The binder covered a patch of the target, a PTS EIIA type-2 domain-containing protein from Bacillales, where a helix lay beside strands and loops. Leucine, isoleucine, methionine and phenylalanine side chains made much of this surface hydrophobic, with charged and polar residues among them.

Target sequence: MLKQFVHDNLVFLDKEYKDFEDVLSHVMKTLINENYAEKDFEEALLIREKEFPTGLQLDGYAVAIPHGGSQYVKQDFISMVTLKNPIFMNRMDNPEESLAIDILFIIGFGKSDTHLQCLKQLMGLIQDPKVIEDLRKGTSIMSVL

The starting design was a 63-residue minibinder that met the patch with its first two helices.

Starting sequence: MSAFDKVFDALVELVKKELGDENAFDVVAELSGRYITKHPGDVDEEEAKKIARKLLDEYKKNQ

Folding the sequences together gives this model.
Amino acid sequence: MLKQFVHDNLVFLDKEYKDFEDVLSHVMKTLINENYAEKDFEEALLIREKEFPTGLQLDGYAVAIPHGGSQYVKQDFISMVTLKNPIFMNRMDNPEESLAIDILFIIGFGKSDTHLQCLKQLMGLIQDPKVIEDLRKGTSIMSVL
Amino acid sequence: MSAFDKVFDALVELVKKELGDENAFDVVAELSGRYITKHPGDVDEEEAKKIARKLLDEYKKNQ
């Protein structure tokens, strides 16, 4: 399930980006070029992340799962980005708190009733500190699926 | 089944029943995210349903 939405051209490893806007602007180049999403997806995600932050604080690490913009998605996708230096994103369950995020899973799912099983698998993967350690070392999510 | 799996499945069932299928992804993503930051312990299925009920009730209260 999860494997069908993760693609090599949407895995961005060991990048140096300034903030979430910078991350998303670079990912958008591939999303548009490979026909995963319309340009308006970018603004939709930026607005949604500001209003409904997706930073997740786990035991000893943090990740973010930006999602939204379903009306602008042409092909369902999950993009993974790992960063050399963390960026700051707000915490989902306490939006006034800022988290140091070095792994992002950017989710573009169109309108569908079947994506919940994929979400379950992703949330399960995020909870495995051994998997997260491998991703931080530069291993692609494609290799752990 | 892990505690997370049980809570996730209960959230999906409750959210679809009470808030409909169209909004389920975003709501379940938020509620399951809130769970994994706060509940690292093991639970049985009955406890998982109670946890999911509480998460959804809190979500509705804050809407």
């Amino acid at each position: 399930m999860l494997k069908q939405f993760v693609h090599d051209n949407l895995v961005f490893l060991d990048k140096e980006y300034k903030d979430f806007e910078d991350v998303l602007s670079h990912v958008m180049k591939t999303l548009i070029n490979e026909n995963y999403a319309e340009k308006d997806f970018e603004e939709a995600l930026l607005i949604r992340e500001k209003e409904f932050p997706t930073g997740l604080q786990l035991d000893g690490y943090a990740v973010a799962i930006p999602h939204g913009g379903s009306q602008y998605v042409k092909q369902d996708f999950i993009s993974m980005v790992t960063l050399k230096n963390p960026i700051f994103m707000n915490r989902m369950d306490n939006p006034e708190e800022s988290l140091a995020i070095d792994i992002l899973f950017i989710i573009g799912f169109g309108k569908s009733d079947t994506h919940l099983q994929c979400l379950k698998q992703l949330m399960g993967l995020i909870q495995d500190p051994k998997v997260i350690e491998d991703l931080r070392k530069g291993t692609s999510i494609m290799s752990v699926l | 089944m892990s505690a997370f799996d049980k809570v996730f499945d209960a959230l999906v069932e409750l959210v679809k029943k009470e808030l409909g299928d169209e909004n389920a992804f975003d709501v379940v993503a938020e509620l399951s995210g809130r769970y994994i930051t706060k509940h690292p312990g093991d639970v049985d299925e009955e406890e998982a349903k109670k946890i999911a009920r509480k998460l959804l009730d809190e979500y509705k209260k804050n809407q």

All structures here were predicted, and every change in binding was computed from them rather than measured. Each mutant was made from and compared with the reference, meaning the best design up to that point, and a substitution was carried forward only if its mutant became the new reference.

## Mutant 1: F25Y

F25Y added a hydroxyl to Phe25 in the binder's second helix, which lay against the target's His67, Phe109, His115 and Leu119. Carrying it, the binder was predicted to attach less firmly. The tyrosine lost the target's His67, and binder Asp26 lost its salt bridge to target Arg48, although binder Arg34 reached target Met92. The hydroxyl probably fitted poorly in this partly hydrophobic pocket.

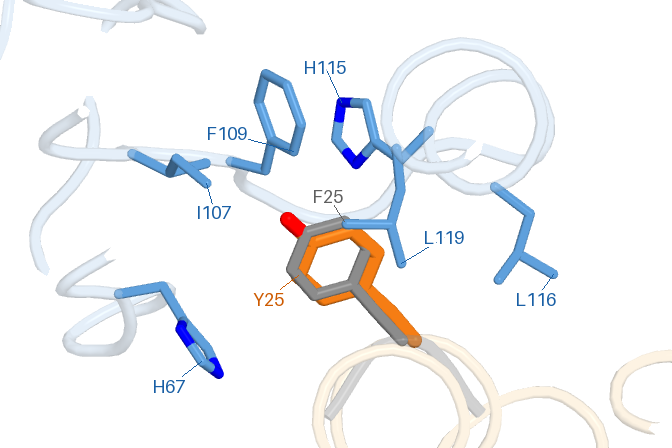
F25Y, with the old side chain in gray, the new one in orange and target residues, including His67, Phe109, His115 and Leu119, in blue. In every panel, a dashed line is a polar contact in that particular model; the text goes by what most predictions agree on, which may be fewer bonds.

## Mutant 2: T37V

T37V replaced the binder's Thr37, a second-helix residue that touched the target's Leu56 and Gln57 and hydrogen-bonded to its Asp93. Against the target, this made for an essentially unchanged binder in the model. Valine touched target Leu56 and Asp93 without the hydrogen bond, and binder Lys38 left Asp93. A new hydrogen bond from binder Arg34 to the backbone of target Met92 may have compensated.

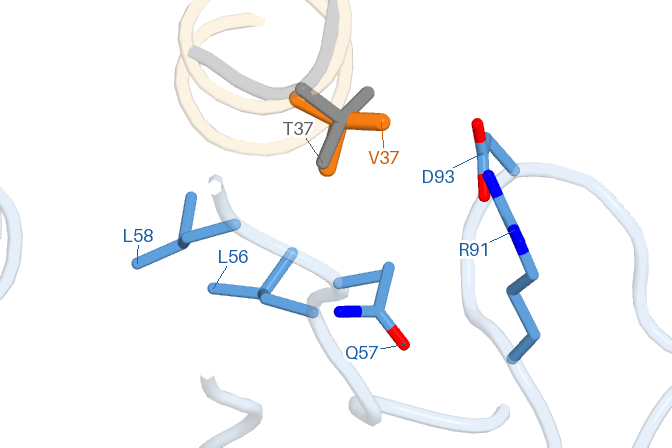
T37V beside the target's Leu56, Gln57 and Asp93.

## Mutant 3: E22K

E22K reversed the charge of Glu22, a binder loop residue that only grazed the target's Lys111. Swapping in lysine was expected to leave an equally good binder. The new side chain found no lasting partner, suggesting that the position contributed little.

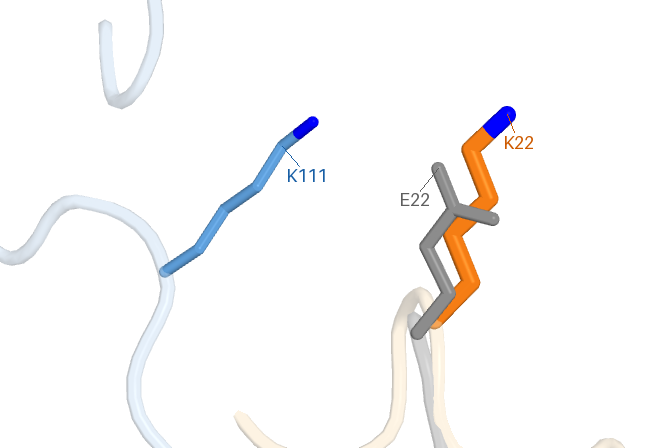
E22K near the target's Lys111.

## Mutant 4: A29V

A29V enlarged Ala29 in the binder's second helix, which rested on the target's Leu119. With valine, the binder was predicted to attach about as firmly as before. The side chain kept that contact and reached the target's Ile65 and His67. There seemed to be room for it, but the added contacts brought no clear benefit.

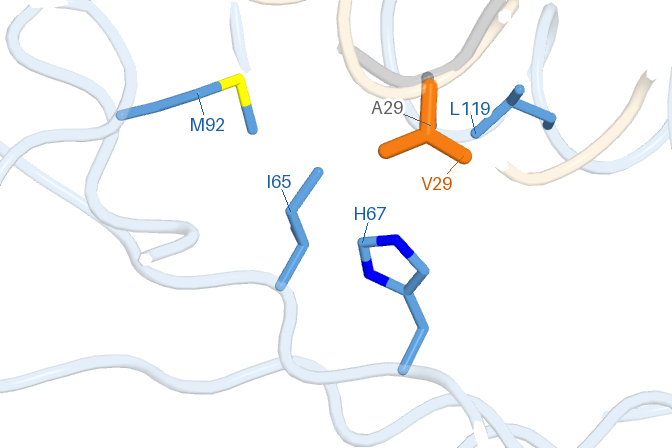
A29V among the target's Ile65, His67, Met92 and Leu119.

## Mutant 5: K38R

K38R changed Lys38, at the end of the binder's second helix, which touched the target's Asp93. It made for a binder of much the same computed strength. Arginine formed a salt bridge with that aspartate, but the cost of drawing both charges out of water may have cancelled the gain.

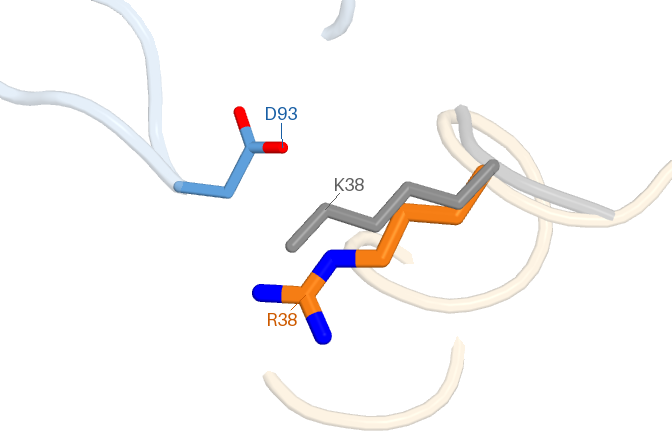
K38R beside the target's Asp93.

## Mutant 6: F4H

F4H replaced Phe4 in the binder's first helix, which lay along the target's Lys120, Met123, Gly124 and Gln127. Swapping in histidine was predicted to give a stronger binder, and this mutant became the reference.

His4 still touched the target's Met123, Gly124 and Gln127, and it formed hydrogen bonds to Gln127 and to the backbone of Lys120 and Gly124. The binder's His39 also gained contact with target Leu58 and Asp59. Histidine likely suited this stretch of target helix because it offered a flat ring for packing together with nitrogens for the nearby polar groups.

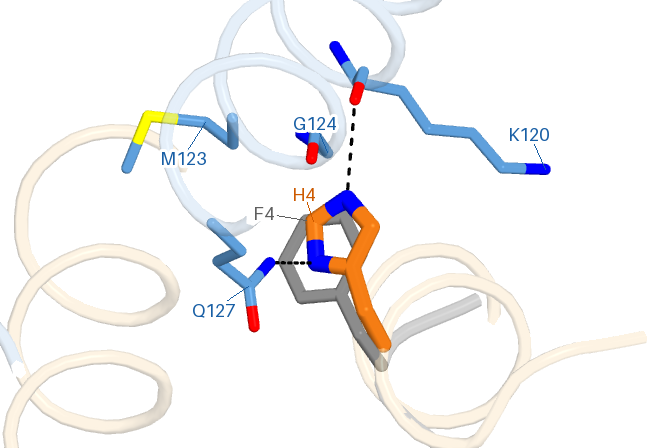
F4H against the target's Lys120, Met123, Gly124 and Gln127.

## Mutant 7: H39R

H39R altered the binder's loop residue His39, which now touched the target's Leu58 and Asp59. Carrying arginine, the binder was expected to hold less firmly. The new residue made no consistent contact, despite the negative charge nearby. The long, flexible chain perhaps could not settle where the compact ring had.

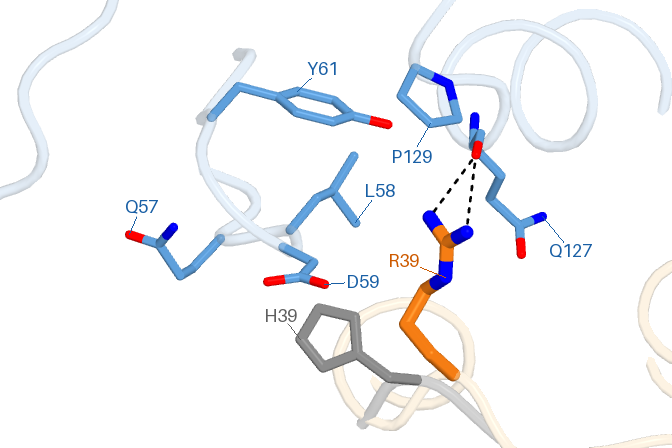
H39R near the target's Gln57, Leu58, Asp59 and Tyr61.

## Mutant 8: I36L

I36L moved the branch point of Ile36 in the binder's second helix, which sat against the target's Leu58, Met123, Ile126 and Gln127. This made for little change in modelled binding. Leucine kept all but target Leu58, which binder His39 also lost, while binder Thr37 gained target Leu56. The site appeared to accept either hydrophobic shape.

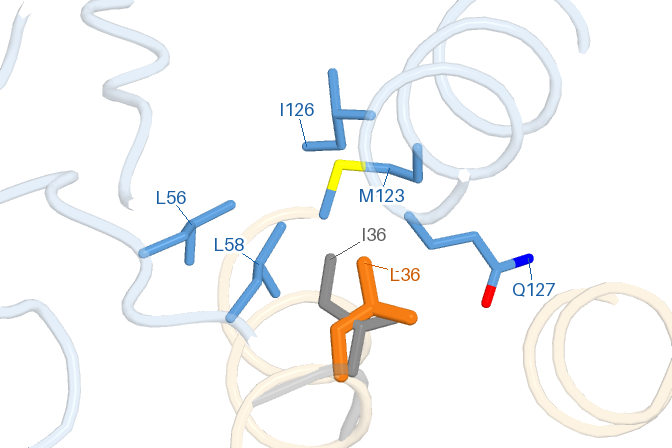
I36L among the target's Leu58, Met123, Ile126 and Gln127.

## Mutant 9: F8A

F8A removed the ring of Phe8 in the binder's first helix, which covered the target's Leu116, Leu119 and Lys120. The swap left a far weaker binder in the prediction. Alanine reached only the lysine. The binder's His4 also lost both hydrogen bonds to the target backbone, and new contacts, including binder Ser32 with target Met123, did not make up the difference. Losing the ring probably left a gap over the two leucines.

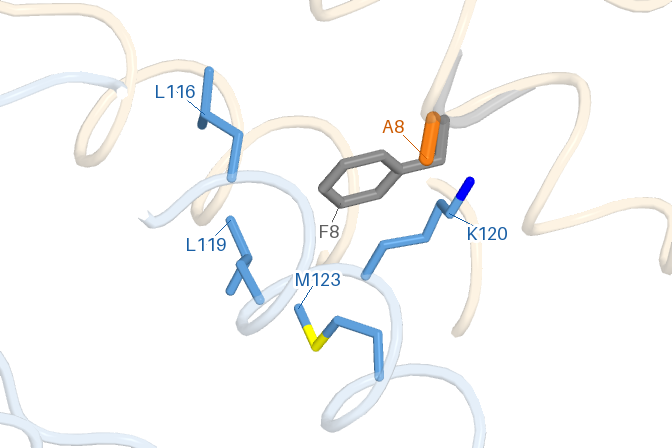
F8A facing the target's Leu116, Leu119, Lys120 and Met123.

## Mutant 10: R34Y

R34Y replaced Arg34 in the binder's second helix, which leaned on the target's Asp93. Carrying tyrosine, the binder was predicted to attach with roughly equal firmness. The ring touched the target's Met92 and Asp93, and binder Thr37 gained target Leu56, while binder Glu30 lost Met92. These changes may have balanced out.

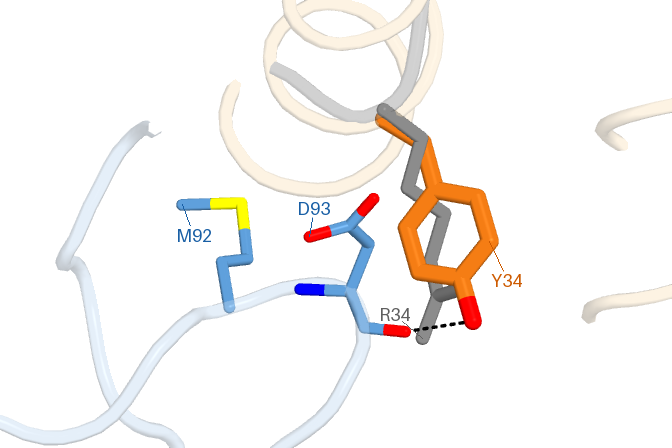
R34Y beside the target's Met92 and Asp93.

## Mutant 11: E30V

E30V shortened Glu30 in the binder's second helix, which lay against the target's Met92. It made for a worse predicted binder. Valine scarcely reached the methionine. Since R34Y had lost that contact without penalty, either its tyrosine had filled in or valine carried another cost, such as its weaker tendency to form a helix.

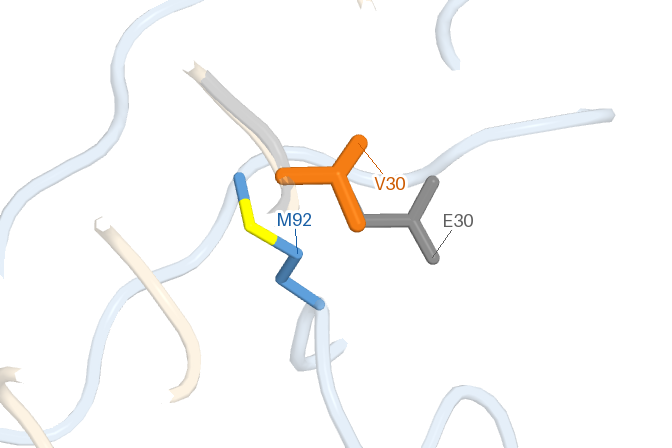
E30V near the target's Met92.

## Mutant 12: F25W

F25W enlarged the binder's Phe25, which in this reference touched the target's His67, Ile107, Phe109, His115 and Leu119. Swapping in tryptophan was expected to leave a weaker binder. It kept all those partners, added target Leu116 and hydrogen-bonded to the backbone of target His115. Elsewhere, however, the binder lost the salt bridge from its Asp26 to target Arg48, and its Glu30 and His39 parted from target Met92 and Leu58, respectively. As with tyrosine, a larger ring may have shifted the second helix.

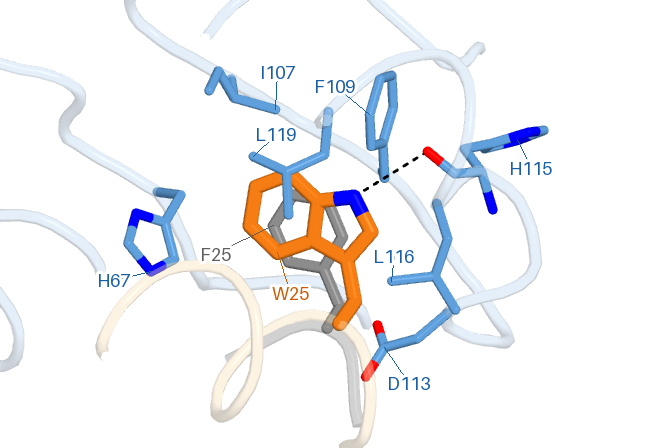
F25W among the target's His67, Ile107, Phe109, His115, Leu116 and Leu119.

## Mutant 13: D5E

D5E lengthened Asp5 in the binder's first helix, which touched the target's Lys120. Carrying it, the binder was predicted to attach more firmly, so D5E joined F4H in the reference. Glu5 touched the same lysine, while binder His4 lost its packing against target Gly124 and its hydrogen bond to target Gln127. The contacts did not explain the gain, although glutamate's greater preference for helices may have helped.

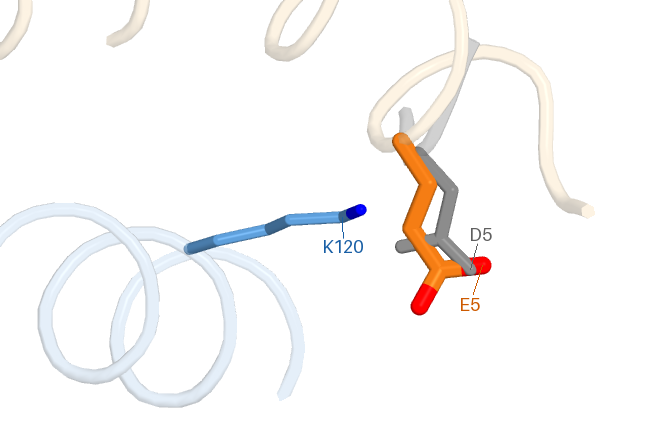
D5E beside the target's Lys120.

## Mutant 14: T37V

T37V was now made in the updated reference, where binder Thr37 touched the target's Leu56 and Gln57 and hydrogen-bonded to its Asp93. It again made for about the same predicted binding. Valine touched all three residues without the hydrogen bond, suggesting that the hydroxyl was dispensable when the shape was kept.

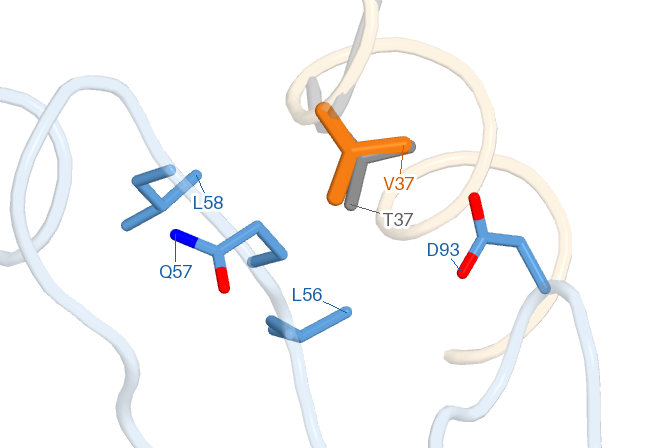
T37V beside the target's Leu56, Gln57, Leu58 and Asp93.

## Mutant 15: H4F

H4F restored the starting residue in place of binder His4, which hydrogen-bonded to the target backbone at Lys120 and Gly124 and touched target Met123 and Gln127. Swapping phenylalanine back in left a weaker binder in the model. Its ring lay against the same residues but could form neither bond, supporting the inference that histidine's advantage came from its polar atoms.

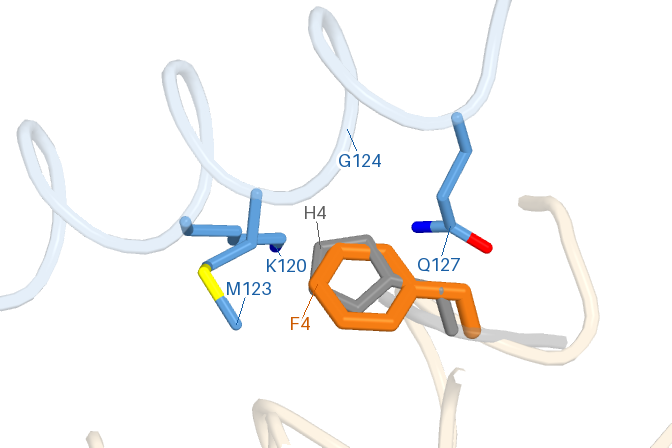
H4F against the target's Lys120, Met123, Gly124 and Gln127.

## Mutant 16: V43A

V43A trimmed Val43, a binder loop residue with no consistent contact with the target. With alanine, the binder was expected to hold about as firmly. The new residue likewise stayed clear of the interface, which probably explained the result. Binder Asp26 lost a packing contact with target Arg48 at no evident cost.

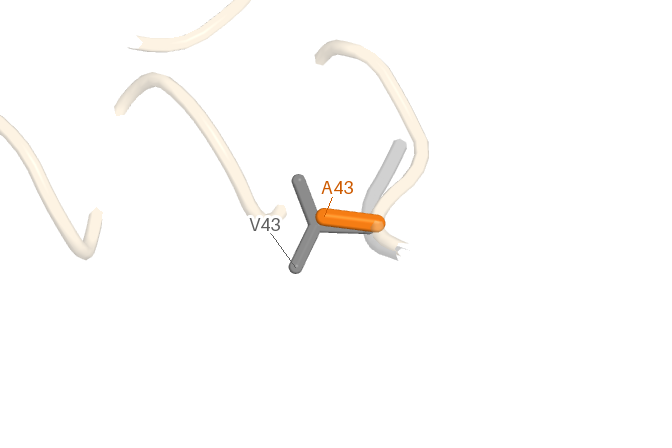
V43A, with no target residue close enough to be drawn.

## Mutant 17: F8L

F8L put a smaller hydrophobic residue in place of the binder's Phe8, which lay over the target's Leu116, Leu119 and Lys120. Against the target, it made for a much worse predicted binder. Like alanine, leucine kept only the lysine contact, although binder Val28 gained target Leu119. Hydrophobicity alone seemed insufficient without the reach and breadth of the ring.

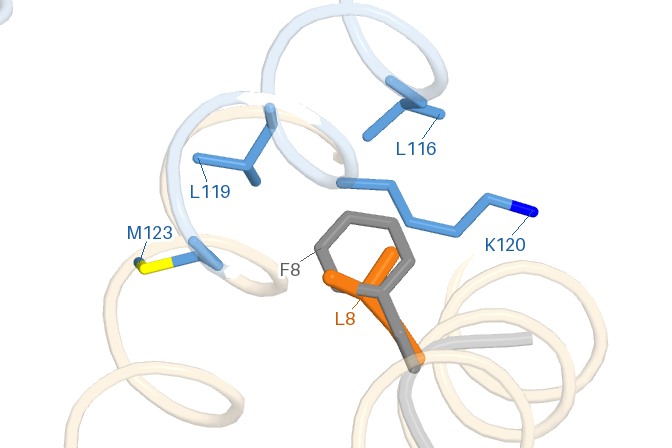
F8L facing the target's Leu116, Leu119, Lys120 and Met123.

## The final design and what the predictions favored

The best design was mutant 13, carrying F4H and D5E. It was predicted to bind better than the starting design, and its interface was modelled with confidence.

Final sequence: MSAHEKVFDALVELVKKELGDENAFDVVAELSGRYITKHPGDVDEEEAKKIARKLLDEYKKNQ

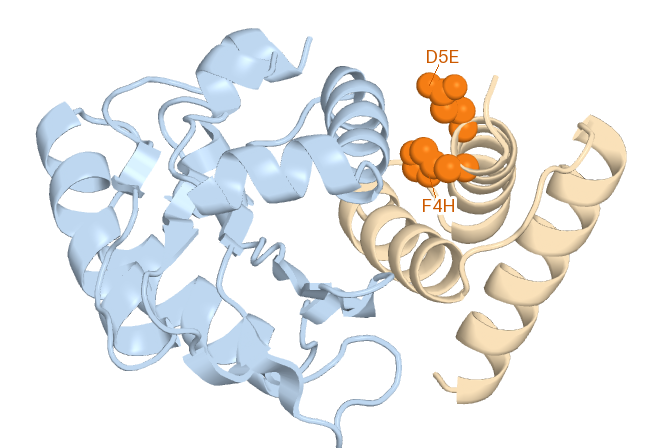
The final complex, with the target in pale blue, the binder in pale orange and the binder's substituted His4 and Glu5 side chains as orange spheres.

The predictions favored a hydrophobic core built on two binder phenylalanines. Phe8 covered the target's Leu116 and Leu119, and shrinking it to alanine or leucine caused the largest losses. Phe25 sat beside the target's His67, Phe109 and His115, where the larger tyrosine and tryptophan both fared worse.

Around that core, the predictions favored histidine at binder position 4, hydrogen-bonding to the target's helical backbone, and glutamate over aspartate at position 5. They disfavored valine in place of binder Glu30 and arginine in place of binder His39. Binder positions 29, 36 and 37 accepted conservative substitutions, and positions 22, 34, 38 and 43 each tolerated the one alternative tried. An added contact, salt bridge or hydrogen bond did not by itself improve predicted binding, so each was best judged alongside what the rest of the interface kept or lost.